User: The target is a type 11 methyltransferase: MNIKTQLRFLDPKEILATSGIQKGETVADFGCGNGFYPVAAALMVGNEGQVYAIDVKAEALEATVSAAKHEGLSNIYTVRHDLELPGVKINDNSCDVVILSGILHLSKLQKNVLKETYRVLKTGGRIIAIEWKKEKLPFGPNINDRISEQQMNDMLTKSGFRLQGEMPADTFHYALIYIK
The starting nanobody, numbered sequentially along its chain, is: EVQLQASGGGLVQAGGSLRLSCAASGRTSSIILTAWFRQAPGKEREFVTAILWADDSTSYTDSVKGRFTISRDNAKNTVYLEMNSLKPEDTAVYYCATVSGFRDVRVLADEDWDYWGQGTQVTVSS

Predicted starting complex, target first:
């Protein structure tokens, strides 16, 4: 671990720029945290699109709402839900994209999260999977809790998704795109 | 456009505890990273710990691991440093600093940190 190295922090908007998100699309961010990805997605889809920001923590949803207001955005809708449980209030086959950023390494029931992901995605819809690299870095979870790119690919292909490609990421993360 | 107020320093005996606060005001929505640095008399400023605002993940210099804890209260835009098991070697002026906006950061390059708080003195007596 070398804190003296140069650390790259890539803007979520720049990470998502190669994702193929289009104006008018519907995006769900599973585990929205402090709102960085929902805001980026909302800017990309524009007023005719929409973003669902899902988290179990009320504080995360409040932070996301605050971030949206700061950016003048009205197309982000928060949903409080434990994604290890079924039945998030999003219709079947309604999302063009699901973002899984930093949620899978925290989950003990990853199959359940991926079942909900599969359910809400349209046929031809995409997953943007962003996770901590499985290497020793100055930030992030314990290395044993991290999900390698191979583990991610194995998990998502077993859940019925097909790898479409890699996306640019920062010092700490890899970013992969999958299709339903 | 961000102002930082560092507070909570003081005199404490070895083995004691202190909690420092770094309250941010102004355009706080752009902050991505907050760090604590310290400077002992006659020594160069050194990195202590940092927290990412996106997900609250943390990093620590080796000499404070297990003794210091950084945390963040999003509602108050405040970052805390809980210092336990304090040693005389921890005596320093403690500074908080932030990075606004996504970019490359060299942690030990002062010019890469956009905003700095005033220091707060921590003195640990034997």

Reply: All structures and binding effects here are computed, not measured.

User: What do the nanobody changes Ser29→Phe and Phe102→Tyr do?

Reply: The modelled interface improves, making this the current lead. In CDR1, Phe29 keeps contact with target His70 but gives up serine's hydrogen bond. In CDR3, Tyr102 still lies along target residues Phe9 to Pro12, though without the Phe36 contact here. Binder residues 106 to 108 gain contacts near the target's N-terminus, while Asp104 lets go of target Gln6. Neither change can be credited alone.

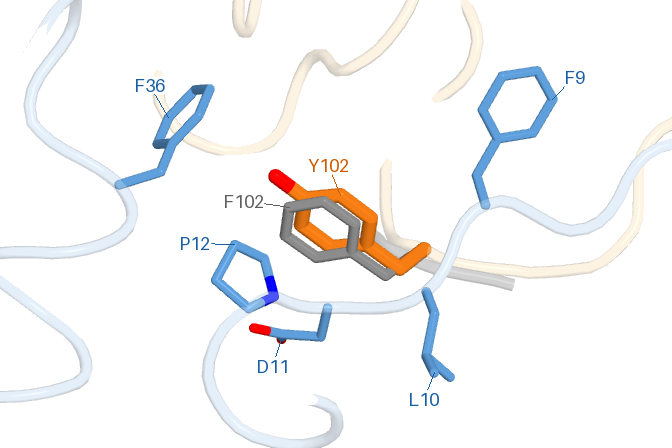
Phe102→Tyr beside target Phe9 to Pro12 and Phe36, with the old side chain gray, the new orange and the target blue. These views use one predicted model apiece and draw its polar contacts as dashes; the text goes by what most predictions agree on, which may be fewer bonds.

User: What about Tyr102→Arg with Arg106→Gly?

Reply: The predicted effect is strongly negative. The nanobody can no longer be placed reliably, so the new contacts are unknown. Removing both the ring against target Phe9 to Pro12 and the long side chain against target Lys4 and Gln6 plausibly leaves CDR3 unsupported.

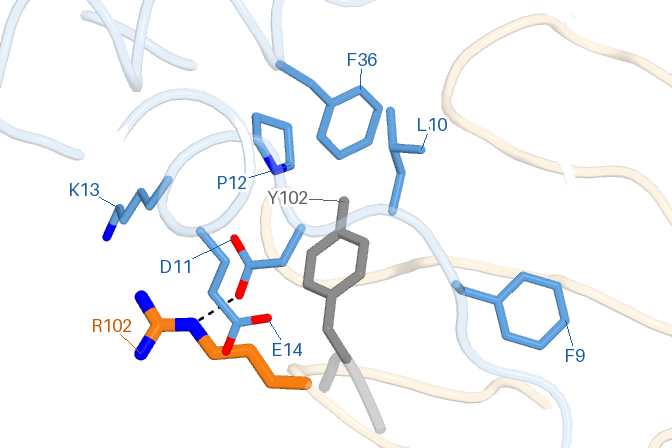
Tyr102→Arg with target Phe9 to Glu14 and Phe36.

User: And Leu108→Phe alone?

Reply: It is favored by the calculation and carried forward. This CDR3 position keeps target Met1 and Ile3 and exchanges Asn2 for Pro138, while neighboring Val107 gains target Phe139. The larger ring seems to bridge nonpolar groups on two separate target loops.

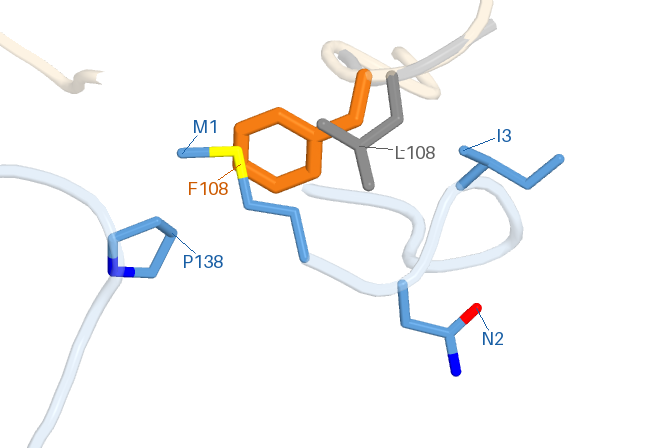
Leu108→Phe among target Met1, Asn2, Ile3 and Pro138.

User: How does Ser100→Thr fare?

Reply: The predicted effect is about neutral, and the current lead keeps serine. Neither residue touches the target consistently from this CDR3 position, so the extra methyl presumably has little to offer.

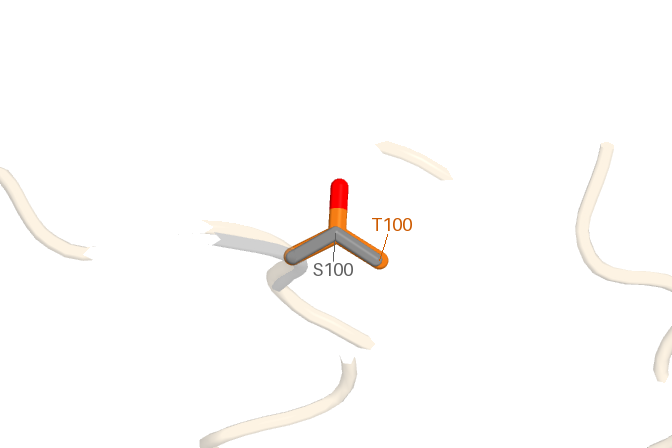
Ser100→Thr, with no target residue near enough to draw.

User: Ser59→Thr with Val105→Ala?

Reply: The pair underperforms in silico. In CDR2, Thr59 preserves the hydrogen bond to target Pro138's backbone and adds packing there. In CDR3, Ala105 keeps its backbone bond to target Leu7 but no longer reaches Phe9, and Val107 loses target Phe139. Thinner hydrophobic packing is a likely cost, though the changes are not separated.

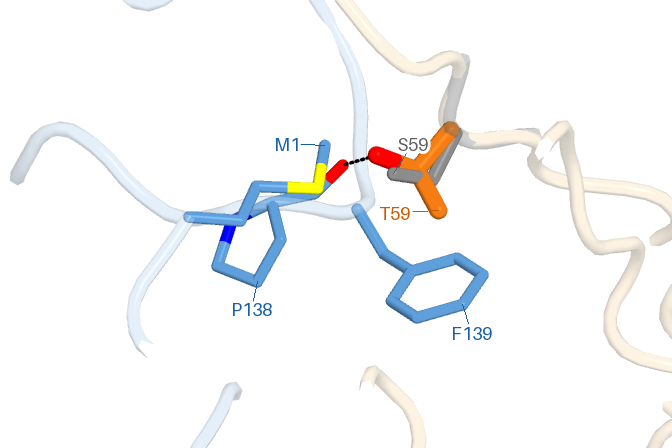
Ser59→Thr near target Met1, Pro138 and Phe139.

User: What happens with Leu52→Asn and Ser59→Asn?

Reply: The modelled interface deteriorates sharply. Leu52 in CDR2 touches target Phe9 and Phe139, whereas Asn52 reaches only Phe139. Asn59 retains the bond to target Pro138, so suspicion falls mainly on the polar amide at 52, a poor match for aromatic surroundings.

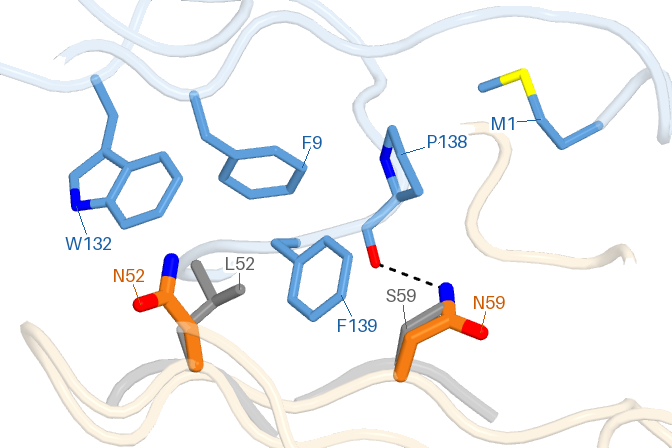
Leu52→Asn and Ser59→Asn with target Phe9, Trp132, Pro138 and Phe139.

User: And Leu52→Pro by itself?

Reply: This is expected to be a much weaker binder. Contact with target Phe9 again disappears, along with Ala54's backbone bond to target Asn34 and a contact that Tyr102 makes with target Phe36 in the current lead. Proline is shorter and constrains the backbone, so it may also distort CDR2.

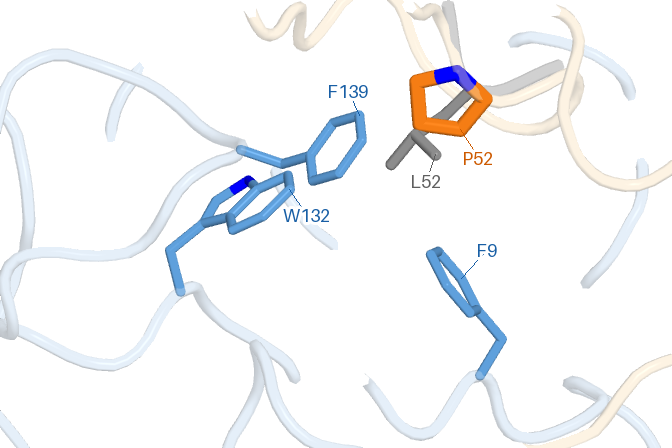
Leu52→Pro beside target Phe9, Trp132 and Phe139.

User: What of Leu52→Ile with Ser57→Leu?

Reply: The calculation disfavors them. Ile52 still meets both target phenylalanines, and Leu57, also in CDR2, keeps target Trp132 and adds Gly140. These contacts do not explain the decline.

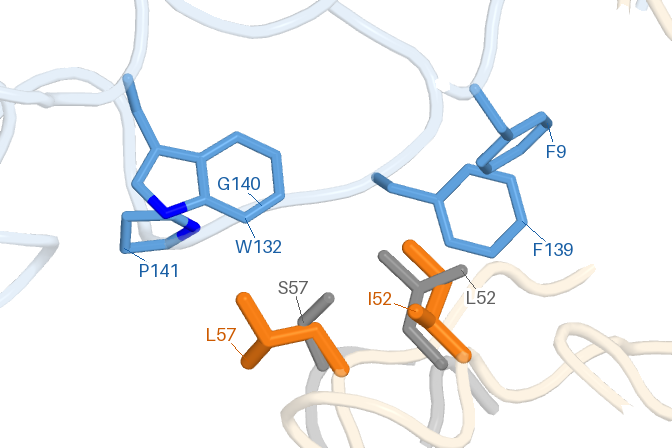
Leu52→Ile and Ser57→Leu with target Phe9, Trp132 and Phe139 to Pro141.

User: Asp55→Glu and Asp104→Tyr?

Reply: Their predicted effect is negative. Asp55 in CDR2 only grazes the target, while the longer Glu55 rests on target Trp132 and hydrogen-bonds to His173. Tyr104 stays against target Gln6 and Arg8, but Tyr102 loses target Phe36. Removing a negative charge beside that arginine may outweigh the gains.

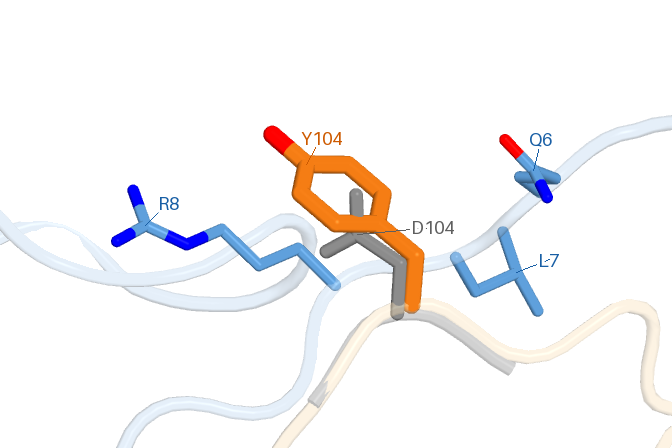
Asp104→Tyr alongside target Gln6, Leu7 and Arg8.

User: How about Phe29→His with Phe108→Leu?

Reply: This design underperforms the current lead in silico. His29 adds a hydrogen bond to target His70, but Leu108 trades target Pro138 back for Asn2, and Val107 loses target Phe139. That reverses the earlier favorable change at 108, which could account for the result without any harm from histidine.

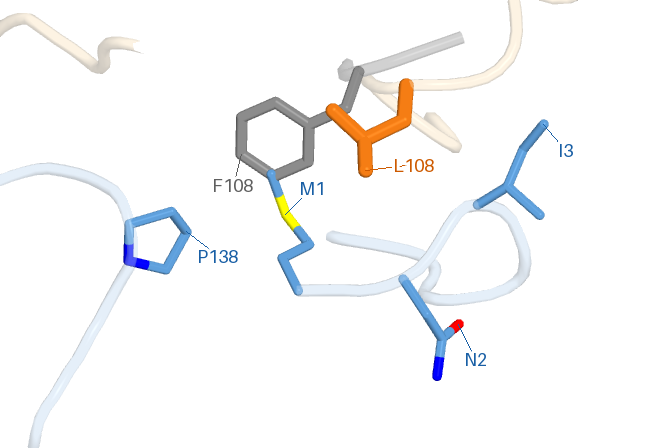
Phe108→Leu among target Met1, Asn2, Ile3 and Pro138.

User: Trp53→Thr together with Phe108→Asp?

Reply: They are strongly disfavored by the calculation. Thr53 in CDR2 maintains the backbone bond to target Asn34 and adds contact with Phe36. Asp108, however, only brushes target Ile3 and Lys4, and binder residues 102, 106 and 107 each lose packing. A carboxylate probably suits the ring's nonpolar site badly, although removing tryptophan may also matter.

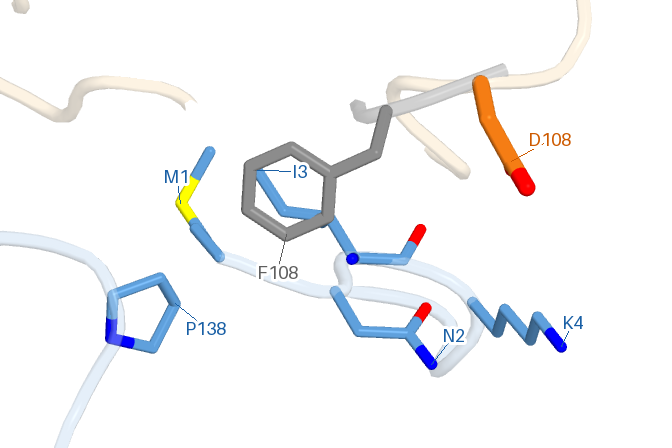
Phe108→Asp with target Met1 to Lys4 and Pro138.

User: And Phe108→Ser alone?

Reply: A weaker binder is expected. Serine keeps target Ile3 but loses Met1 and Pro138. Val107 leaves target Phe9, gaining Met1 and a backbone bond to Thr5, while Asp104 and Arg106 lose target Gln6 and Lys4, respectively. The ring therefore appears to help position the surrounding loop.

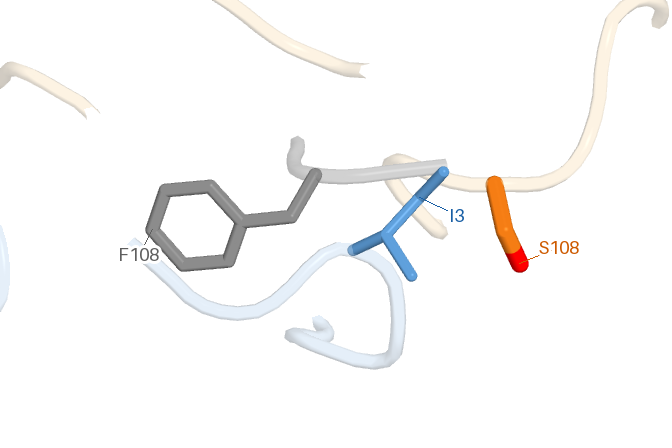
Phe108→Ser near target Ile3, with the old binder overlaid on the new pose.

User: What do Ser57→Tyr and Tyr102→Phe do?

Reply: The pair outperforms in silico, and both changes enter the current lead. Where serine touches only target Trp132, Tyr57 also reaches Gly140, Pro141 and His105, hydrogen-bonding to the histidine. Leu52 gains target Trp132 too. Phe102 has the same partners as tyrosine, which suggests the benefit comes from the ring and hydroxyl at 57, though no round isolates it.

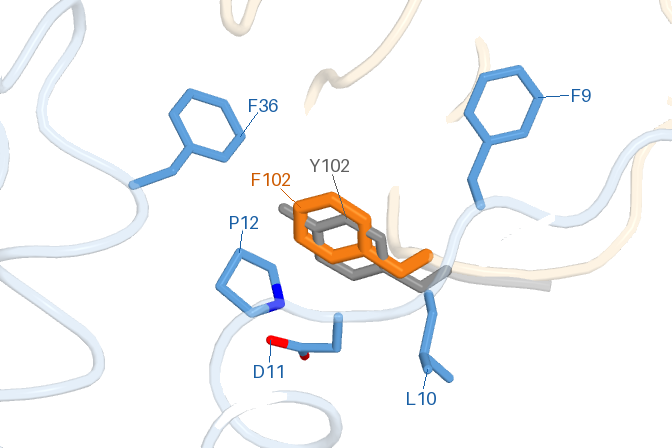
Tyr102→Phe against target Phe9 to Pro12 and Phe36.

User: Phe102→Lys with Arg106→Asp?

Reply: The modelled interface deteriorates greatly. Lys102 abandons the ring's whole site for target Glu14, and Asp106 loses target Lys4 and Gln6, merely skimming Thr5 and Leu7. Arg103's backbone bond to target Phe9 also goes, suggesting that CDR3 loosens broadly.

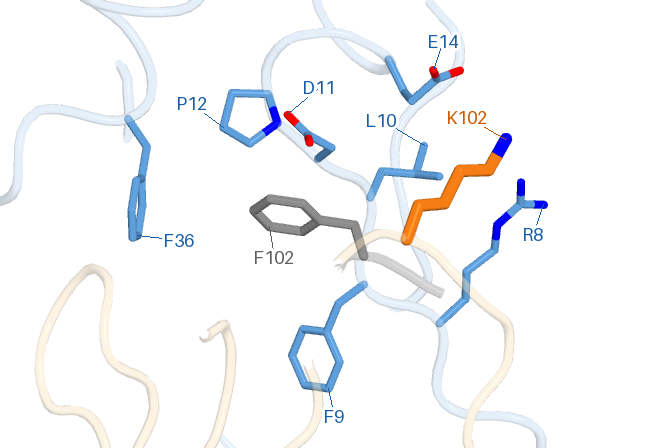
Phe102→Lys with target Arg8 to Pro12, Glu14 and Phe36.

User: How do Asp104→Trp and Val105→Thr fare?

Reply: The predicted effect is negative. Trp104 adds contact with target Leu7 but forfeits the salt bridge to Arg8. Thr105, valine-shaped but more polar, keeps its backbone bond yet loses target Phe9, as does Arg103's backbone. Either change could be responsible.

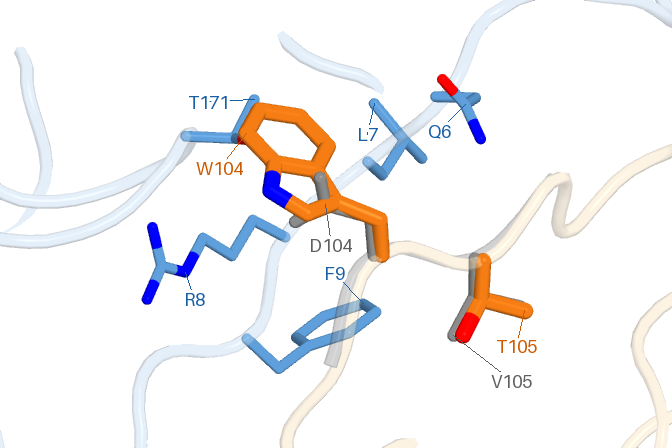
Asp104→Trp and Val105→Thr with target Gln6 to Phe9 and Thr171.

User: Ile31→Tyr and Leu52→Tyr?

Reply: This combination is disfavored by the calculation. Position 31 in CDR1 goes from grazing target Phe36 to having no stable partner. Tyr52 keeps target Phe9 and Phe139 but loses Trp132. Target Asn34 bonds to binder Asp56 instead of Ala54, and Phe29 leaves target His70, so the added bulk may displace both loops.

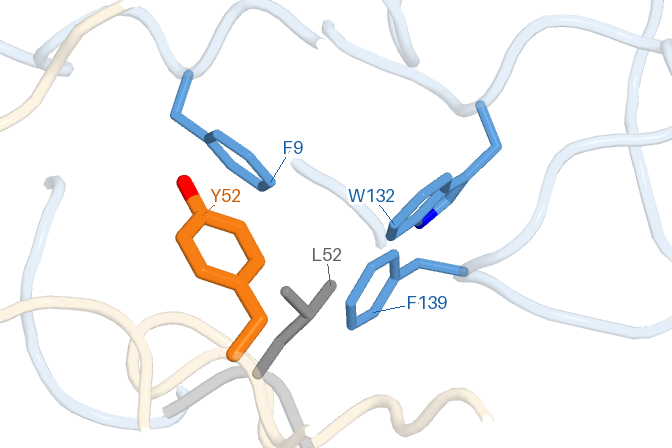
Leu52→Tyr beside target Phe9, Trp132 and Phe139.

User: What about Leu33→Pro with Arg103→Gly?

Reply: It underperforms severely in silico, yielding no dependable bound arrangement. In the current lead, Leu33 in CDR1 touches target Phe9 and Phe139, and Arg103 pairs with that Phe9's backbone. Proline's rigidity and glycine's flexibility could each upset this geometry.

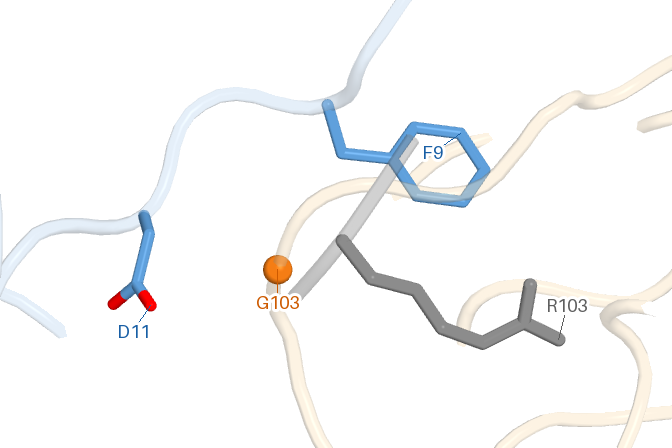
Arg103→Gly near target Phe9 and Asp11.

User: Which design is best overall?

Reply: The one carrying Ser29→Phe, Ser57→Tyr and Leu108→Phe, with position 102 back at phenylalanine. It is expected to be a much stronger binder than the start, and its interface is predicted with confidence.
Its sequence is: EVQLQASGGGLVQAGGSLRLSCAASGRTFSIILTAWFRQAPGKEREFVTAILWADDYTSYTDSVKGRFTISRDNAKNTVYLEMNSLKPEDTAVYYCATVSGFRDVRVFADEDWDYWGQGTQVTVSS

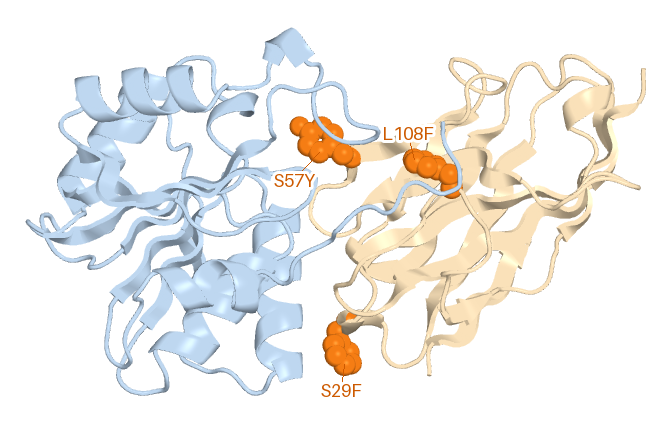
The final complex, with the target pale blue, the binder pale orange and side chains that differ from the start as orange spheres.

User: What does this target want from a binder?

Reply: The predictions favor hydrophobic cover for target Phe9 and Phe139, supplied by binder Leu33, Leu52, Val105 and Val107. Around this core they favor aromatic rings: Phe102 against target Phe9 to Pro12 and Phe36, Phe108 across target Met1, Ile3 and Pro138, and Tyr57 at target Trp132 and His105. Phe29 rests on target His70, but its own contribution is unresolved.

They also favor keeping Asp104 beside target Arg8, Ser59's bond to target Pro138, and the backbone bonds from CDR3 to target Leu7 and Phe9 and from CDR2 to target Asn34.

They disfavor shrinking Phe108 or putting proline at 52, both seen as single changes. Paired changes argue, less directly, against other replacements for Leu52, positive charge at 102, negative charge at 108, aromatics at 104, a smaller or polar residue at 105, losing Arg106, and proline at 33 with glycine at 103. Extra contacts alone do not ensure a better prediction.